Engineer: The target is methylated-DNA--[protein]-cysteine S-methyltransferase from Helicobacter, possibly just one domain of it: MIYTQQFHSPLGTIALASDKSTLLGLWFEGQKYFTLPKDCVREQTPILAQTQQWLEIYFSGEIPHFTPPLAPLHTQSTPFRESVWTILRTIPYGRTITYKEIAQTLACQRGIAKMSAQAVGGAVGANPIALLIPCHRVIGSDKSLTGYAGGLKRKEWLLGLERESLKAIK

The starting design is a 71-residue minibinder: MSIAERFRRLARRFPGSPSAQFLLRQLVRAARRGRPPETVLRRYRLHMRAMSEEERERNREVLEEAERIAQ

Predicted starting complex, target first:
Amino acid sequence: MIYTQQFHSPLGTIALASDKSTLLGLWFEGQKYFTLPKDCVREQTPILAQTQQWLEIYFSGEIPHFTPPLAPLHTQSTPFRESVWTILRTIPYGRTITYKEIAQTLACQRGIAKMSAQAVGGAVGANPIALLIPCHRVIGSDKSLTGYAGGLKRKEWLLGLERESLKAIK
Amino acid sequence: MSIAERFRRLARRFPGSPSAQFLLRQLVRAARRGRPPETVLRRYRLHMRAMSEEERERNREVLEEAERIAQ
Repeated sequence: MIYTQQFHSPLGTIALASDKSTLLGLWFEGQKYFTLPKDCVREQTPILAQTQQWLEIYFSGEIPHFTPPLAPLHTQSTPFRESVWTILRTIPYGRTITYKEIAQTLACQRGIAKMSAQAVGGAVGANPIALLIPCHRVIGSDKSLTGYAGGLKRKEWLLGLERESLKAIK
Repeated sequence: MSIAERFRRLARRFPGSPSAQFLLRQLVRAARRGRPPETVLRRYRLHMRAMSEEERERNREVLEEAERIAQ
């Protein structure tokens, strides 16, 4: 059974999806590729409550020190996409990496000479768990924002929040 | 009229602003619990620094009104 709830964020309404033990999805409503499972039930779960607490801390400009268990919901999950998302989870708060750097990391891990930055971009965009899998922290080598499933205005805001929050902490 | 009700009324003046809705929900919560609003107002000033200049101008009125209600 898939359970869903909403969170009303400064960037609009967020849809959450979980099973009994893991978070499956986190989307800005109306974003590209947003699709709630057809058979989901609007019902609170411990995972959804924990995720809402995470979101309250994050949007307060603080760094959450816990992570709900994640199991990305997807109709087209592949081992490649999961490898990319695992790398995304290592990007620290307030930091960014490039699509090229992710491609280089994957190539090194697999013992191959080259990995497509375009293929990495596709996997980054397919991320079903925004914020917790921080695809907003991936940028172009020229520091351009390039793309974001939630839109470039949201991406800019999220990066700005993290930057300004770190200044306040020192 | 209670401070919480004043914040709720203010929220109704900005129905298309998720930032305003988020701020004012937290201010209502703080008022109902008897907590000072300063932590929530500091958070909104942080959000405004993350906004574009255009978005900041649209949100300045919300902050000014919320500060007036708070004191």

How does it sit?

Analyst: Every structure and binding change here is computed, and none is confirmed by measurement. The binder's second helix lies along the target's F7 to G12 stretch, with P18, S19 and F22 around target P10, while its R25 and Q26 reach target E56. From the third helix, R43 meets target S60, H47 touches P10, F59 and W157, and L46, R49 and A50 rest on the target helix spanning W157 to E164.

Engineer: The first round is P18T. Is it predicted to bind less well than the parent, our best design so far?

Analyst: Yes, far less well. The binder's proline sits against target P10 and G12, and with threonine no reliable pose emerges. The compact, rigid ring probably suits this loop better than a branched, polar side chain.

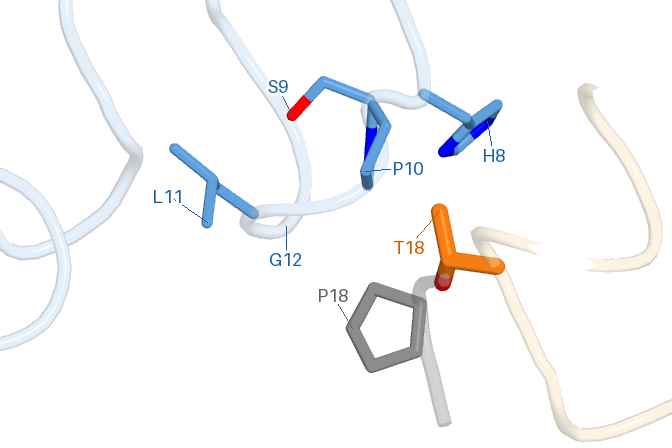
P18T beside target P10, L11 and G12, with the old side chain gray, the new one orange and target residues blue. The close-ups each come from a single predicted structure, whose polar contacts are dashed; only those that persist from model to model count as bonds in the text.

Engineer: In what direction, if any, would F22Y, M51L and E55R together move binding?

Analyst: Sharply downward, by prediction, with no dependable placement. Binder F22 lies against target F7, S9, P10 and F59, whereas M51 only grazes W157 and E55 has no steady partner. A hydroxyl entering that largely nonpolar patch is a suspect, but it isn't tested alone.

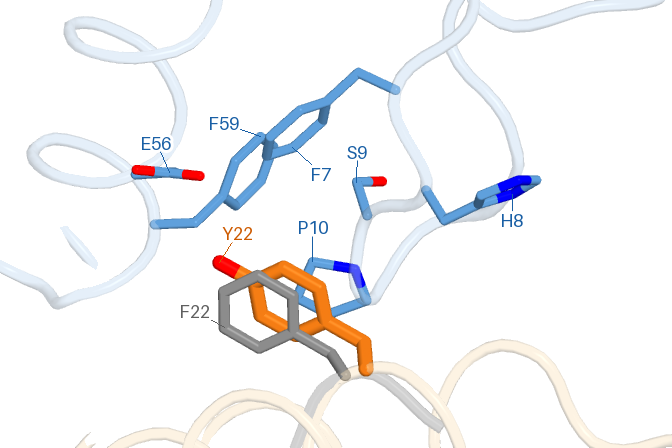
F22Y with target F7, S9, P10 and F59.

Engineer: After L46W, does the binder hold the target more or less avidly?

Analyst: Much less avidly, the predictions suggest. Leucine fits against target L161 and E164, and the tryptophan variant finds no convincing pose. The double ring may be too bulky there.

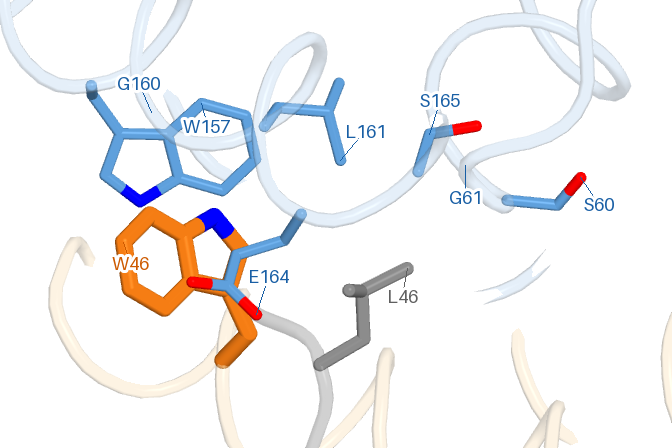
L46W with target G61, L161, E164 and S165.

Engineer: Does the L46Y, E55K variant bind less well than the parent?

Analyst: Yes, a large loss is predicted, and its placement is uncertain. Since binder E55 has no steady contact, I suspect another ring displacing leucine from target L161, though the charge reversal could contribute.

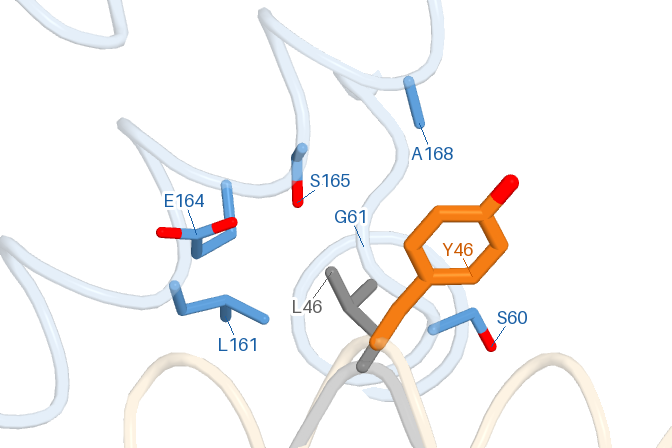
L46Y laid onto the parent's pose, near target L161, E164 and S165.

Engineer: Which way would F22Y with R43A move binding?

Analyst: Far downward in the model, with no trustworthy pose. Alanine cannot supply the arginine's hydrogen bond or packing with target S60, and tyrosine alters the ring facing target P10. Either could be responsible.

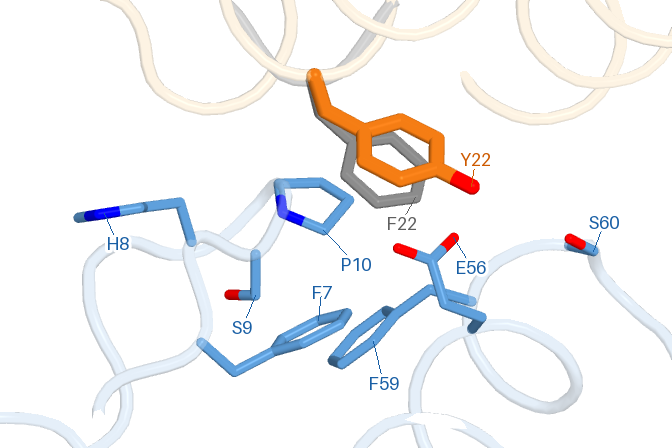
F22Y laid onto the parent's pose, near target F7, P10 and F59.

Engineer: More or less avid after R29A?

Analyst: Apparently neither; predicted binding is about the same, and the parent stays. Binder R29 only brushes target E56, so alanine, which has no steady contact, seems to give up little.

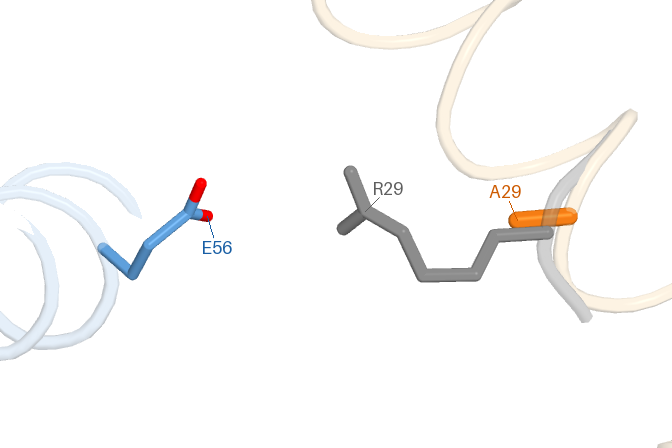
R29A beside target E56.

Engineer: Does F22M bind less well than the parent?

Analyst: Yes, far less well by prediction, and it doesn't dock convincingly. Methionine is hydrophobic too, but its flexible chain probably can't replace a broad, flat ring against target F7, P10 and F59.

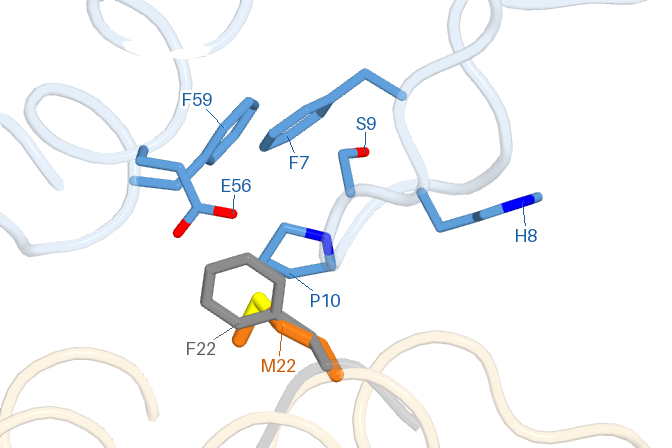
F22M laid onto the parent's pose, near target F7, P10 and F59.

Engineer: In what direction would A50V move binding?

Analyst: Upward, according to the predictions, so it becomes the parent. Alanine touches target W157, G160 and L161; valine touches W157, G160 and E164. Its extra methyl groups plausibly fill the room left by the target's glycine. Binder Q26 also gains a hydrogen bond to target S60, while R49 stops packing against E164 but keeps that salt bridge.

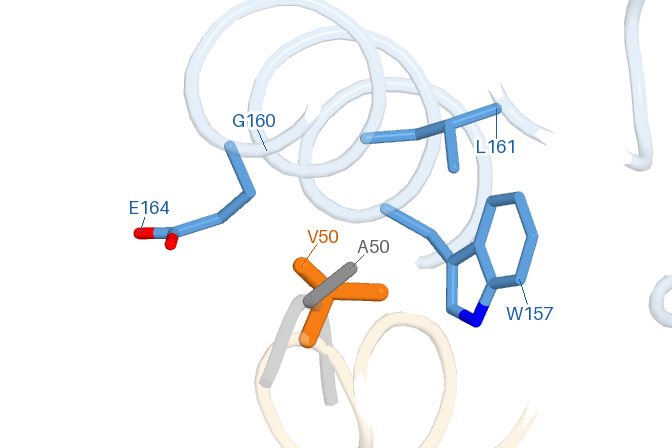
A50V with target W157, G160, L161 and E164.

Engineer: After R25Y and Q26S, is binding more or less avid?

Analyst: Much less avid in the model, with no reliable pose. Binder R25 bonds to the backbone of target H8 and pairs with E56, and Q26 bonds to E56 and S60. Tyrosine lacks the charge and serine the reach, so both may matter.

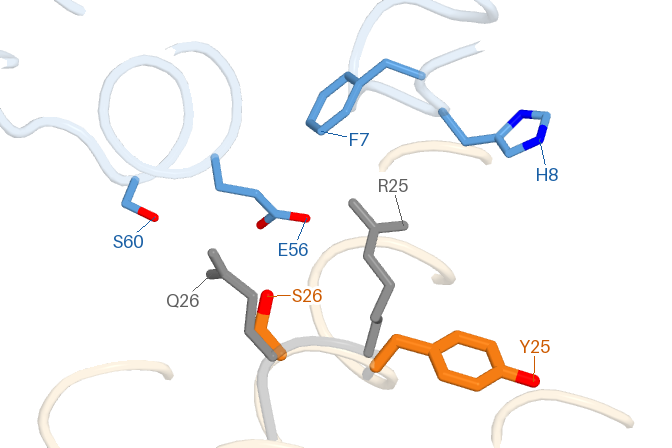
R25Y and Q26S laid onto the parent's pose, near target H8, E56 and S60.

Engineer: Does F22L bind less well than the parent?

Analyst: Yes, the predicted drop is large, and the pose becomes uncertain. Like methionine, leucine seems unable to cover target F7, P10 and F59 as the ring does.

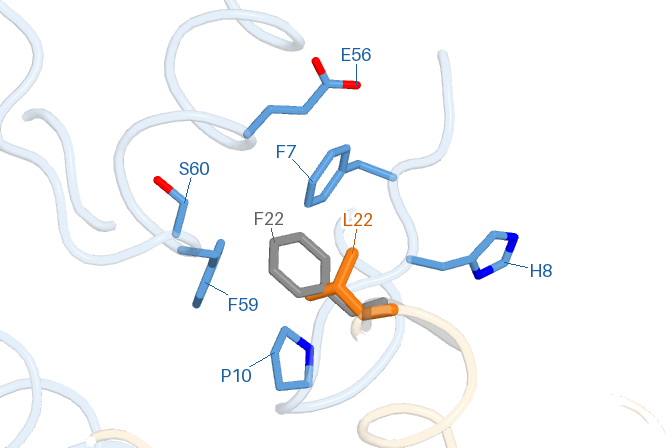
F22L with target F7, P10 and F59.

Engineer: Where would F22I, R25K and R49E take binding?

Analyst: Steeply downward, as computed, with no settled placement. Isoleucine removes the ring at target P10, lysine may not reproduce arginine's bonds to H8 and E56, and glutamate puts a like charge where R49 pairs with target E164. Their shares can't be separated.

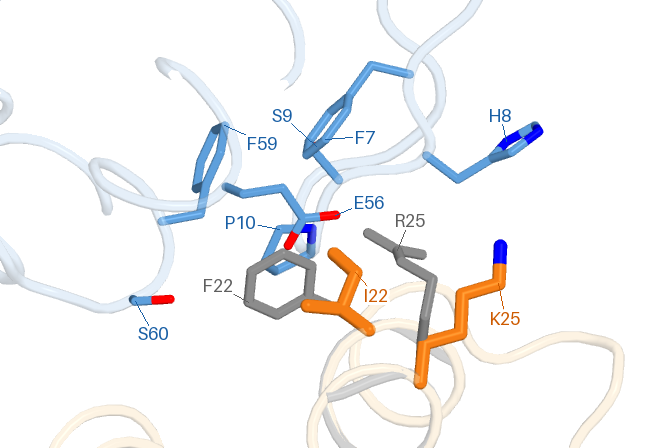
F22I and R25K laid onto the parent's pose, near target H8, P10, E56 and F59.

Engineer: More or less avid after R29Q and V50A?

Analyst: Less avid, the model suggests. Alanine returns to target W157, G160 and L161, and binder Q26 loses its bond to target S60. That fits undoing valine's gain, but in this parent R29 forms a salt bridge with target E56, which glutamine also gives up.

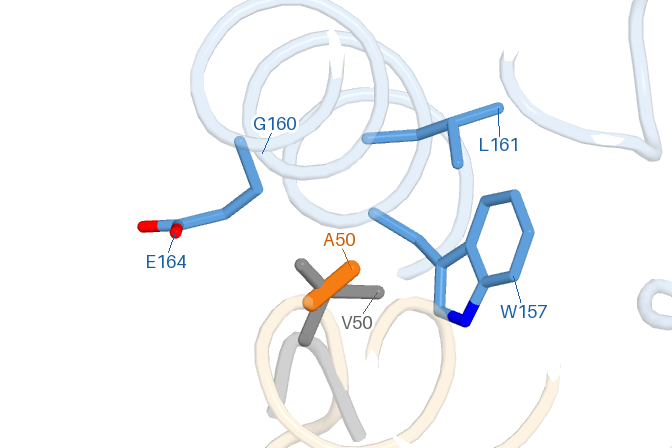
V50A with target W157, G160, L161 and E164.

Engineer: Does the R25Q, L46F variant bind less well than the parent?

Analyst: Yes, much less well by prediction. Phenylalanine keeps target L161 and E164 and adds G61 and S165, but glutamine merely grazes H8, losing arginine's backbone bond and its bridge to E56. The links from binder Q26 to target S60 and binder R43 to target E62 also vanish. Wider contact at one position needn't mean a better fit overall.

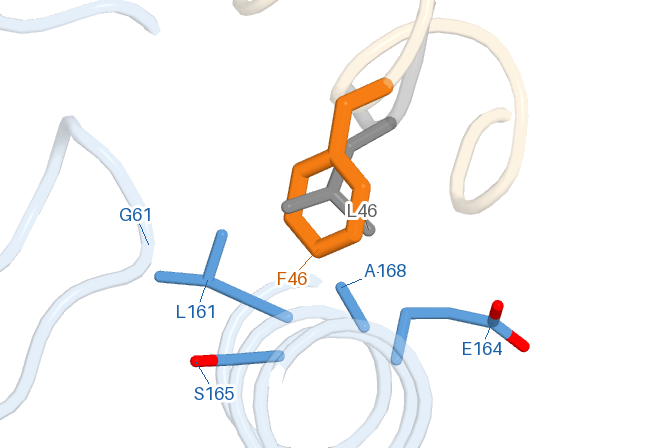
L46F with target G61, L161, E164 and S165.

Engineer: In what direction would S19D, Q26E and R43S move binding?

Analyst: Far downward, the predictions say, with no credible pose. Aspartate replaces a serine bonded to the backbone of target P10, glutamate faces target E56, and serine cannot form R43's bridge to target E62. Making the binder more negative beside an acidic surface is a plausible cause.

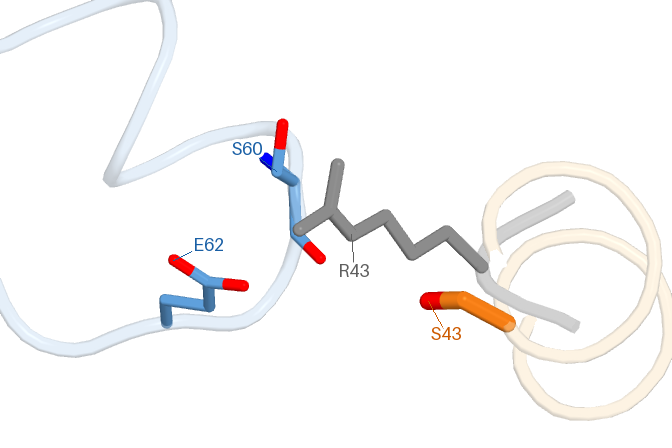
R43S laid onto the parent's pose, near target S60 and E62.

Engineer: After P18R and F22Y, more or less avid?

Analyst: Much less avid, as modelled. Arginine keeps target G12 but leaves P10 and approaches the like charge of target R154. Tyrosine touches S9 and P10, losing F7 and F59. Binder R49 regains packing on target E164, but S19 and R25 lose their bonds to the target, suggesting the second helix sits less well.

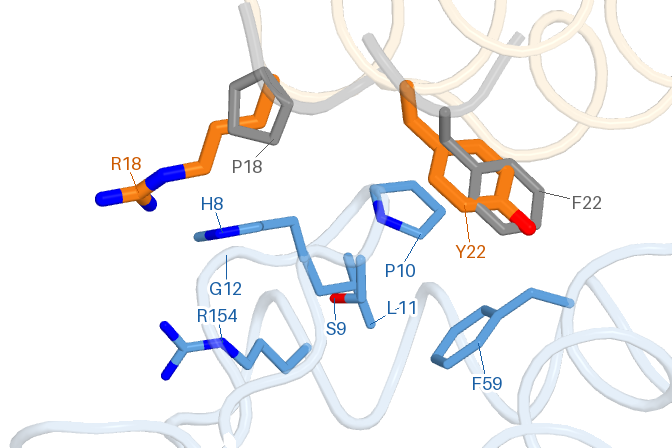
F22Y and P18R with target P10, G12, F59 and R154.

Engineer: Does the S19A, F22W variant bind less well than the parent?

Analyst: No, it is predicted to bind better, and becomes the parent. Tryptophan keeps target P10 and F59 and trades F7 for S9 and S60. Alanine gives up serine's hydrogen bond and only skims P10, and binder Q26 loses target S60. The broader ring may outweigh those losses, though neither replacement is tested alone.

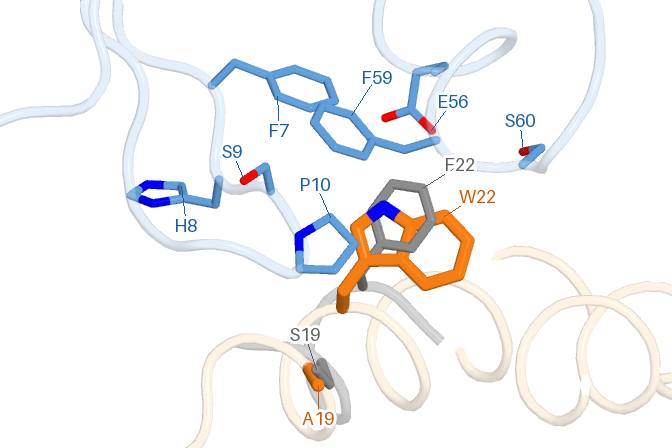
F22W and S19A with target S9, P10, F59 and S60.

Engineer: Which way would W22Y, P36S and R43A move binding?

Analyst: Sharply downward by prediction, with no dependable pose. Tyrosine shrinks the ring against target P10 and F59, and alanine removes the packing on S60 and bridge to E62. Binder P36 has no steady target contact, but replacing it could loosen its loop. None can be singled out.

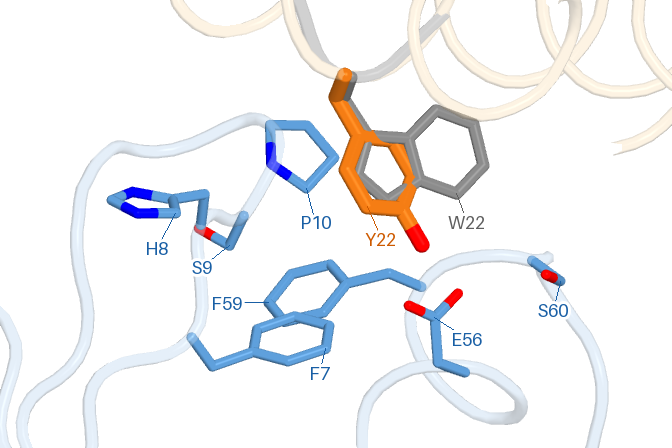
W22Y laid onto the parent's pose, near target S9, P10, F59 and S60.

Engineer: After L23F, L41F and S52D, is binding more or less avid?

Analyst: More avid, the predictions indicate, so all three carry forward. None of the old residues has a steady target contact. Now binder D52 packs against target K153 and forms a salt bridge with it, F23 grazes target P10, and F41 still has no steady partner. Binder A19 settles onto target P10, while H47 swaps packing on W157 for a hydrogen bond and gains L161. The charge pair is an appealing explanation, but the phenylalanines may help by adjusting the helices.

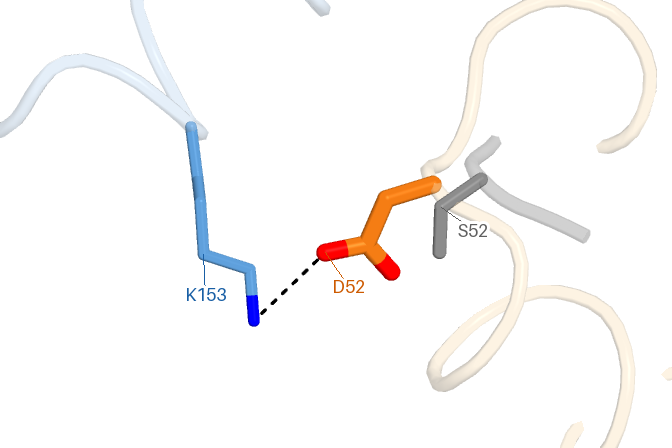
S52D beside target K153.

Engineer: Which design comes out best overall?

Analyst: That one, carrying S19A, F22W, L23F, L41F, A50V and S52D. It has a confidently modelled interface and is predicted to bind far better than the start: MSIAERFRRLARRFPGSPAAQWFLRQLVRAARRGRPPETVFRRYRLHMRVMDEEERERNREVLEEAERIAQ

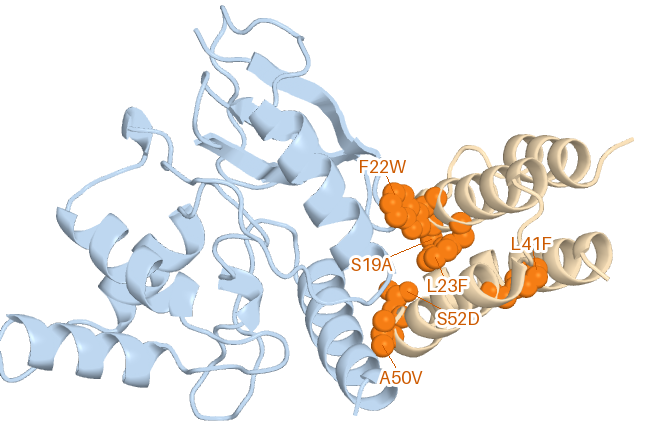
The whole final complex, with the target pale blue, the binder pale orange and side chains that differ from the start as orange spheres.

Engineer: So what does this target want from a binder?

Analyst: Around target P10 and F59, the predictions favor proline at binder position 18, a small residue at 19, and tryptophan or phenylalanine at 22. Against the target's W157 to E164 helix, they favor leucine at 46 and valine over alanine at 50. Binder H47, never varied, links both patches.

The best model surrounds these with complementary charges: binder R29, R43 and R49 pair with target E56, E62 and E164, and binder D52 with target K153. R29 looks dispensable in the starting design, and R25 and Q26 are not among the final model's main contacts, although every variant replacing them fares much worse.

The predictions argue against threonine at 18, methionine or leucine at 22, and tryptophan at 46. From combined replacements only, they also discourage tyrosine or isoleucine at 22, other rings at 46, shortening R43, and placing like charges near the target's glutamates or R154.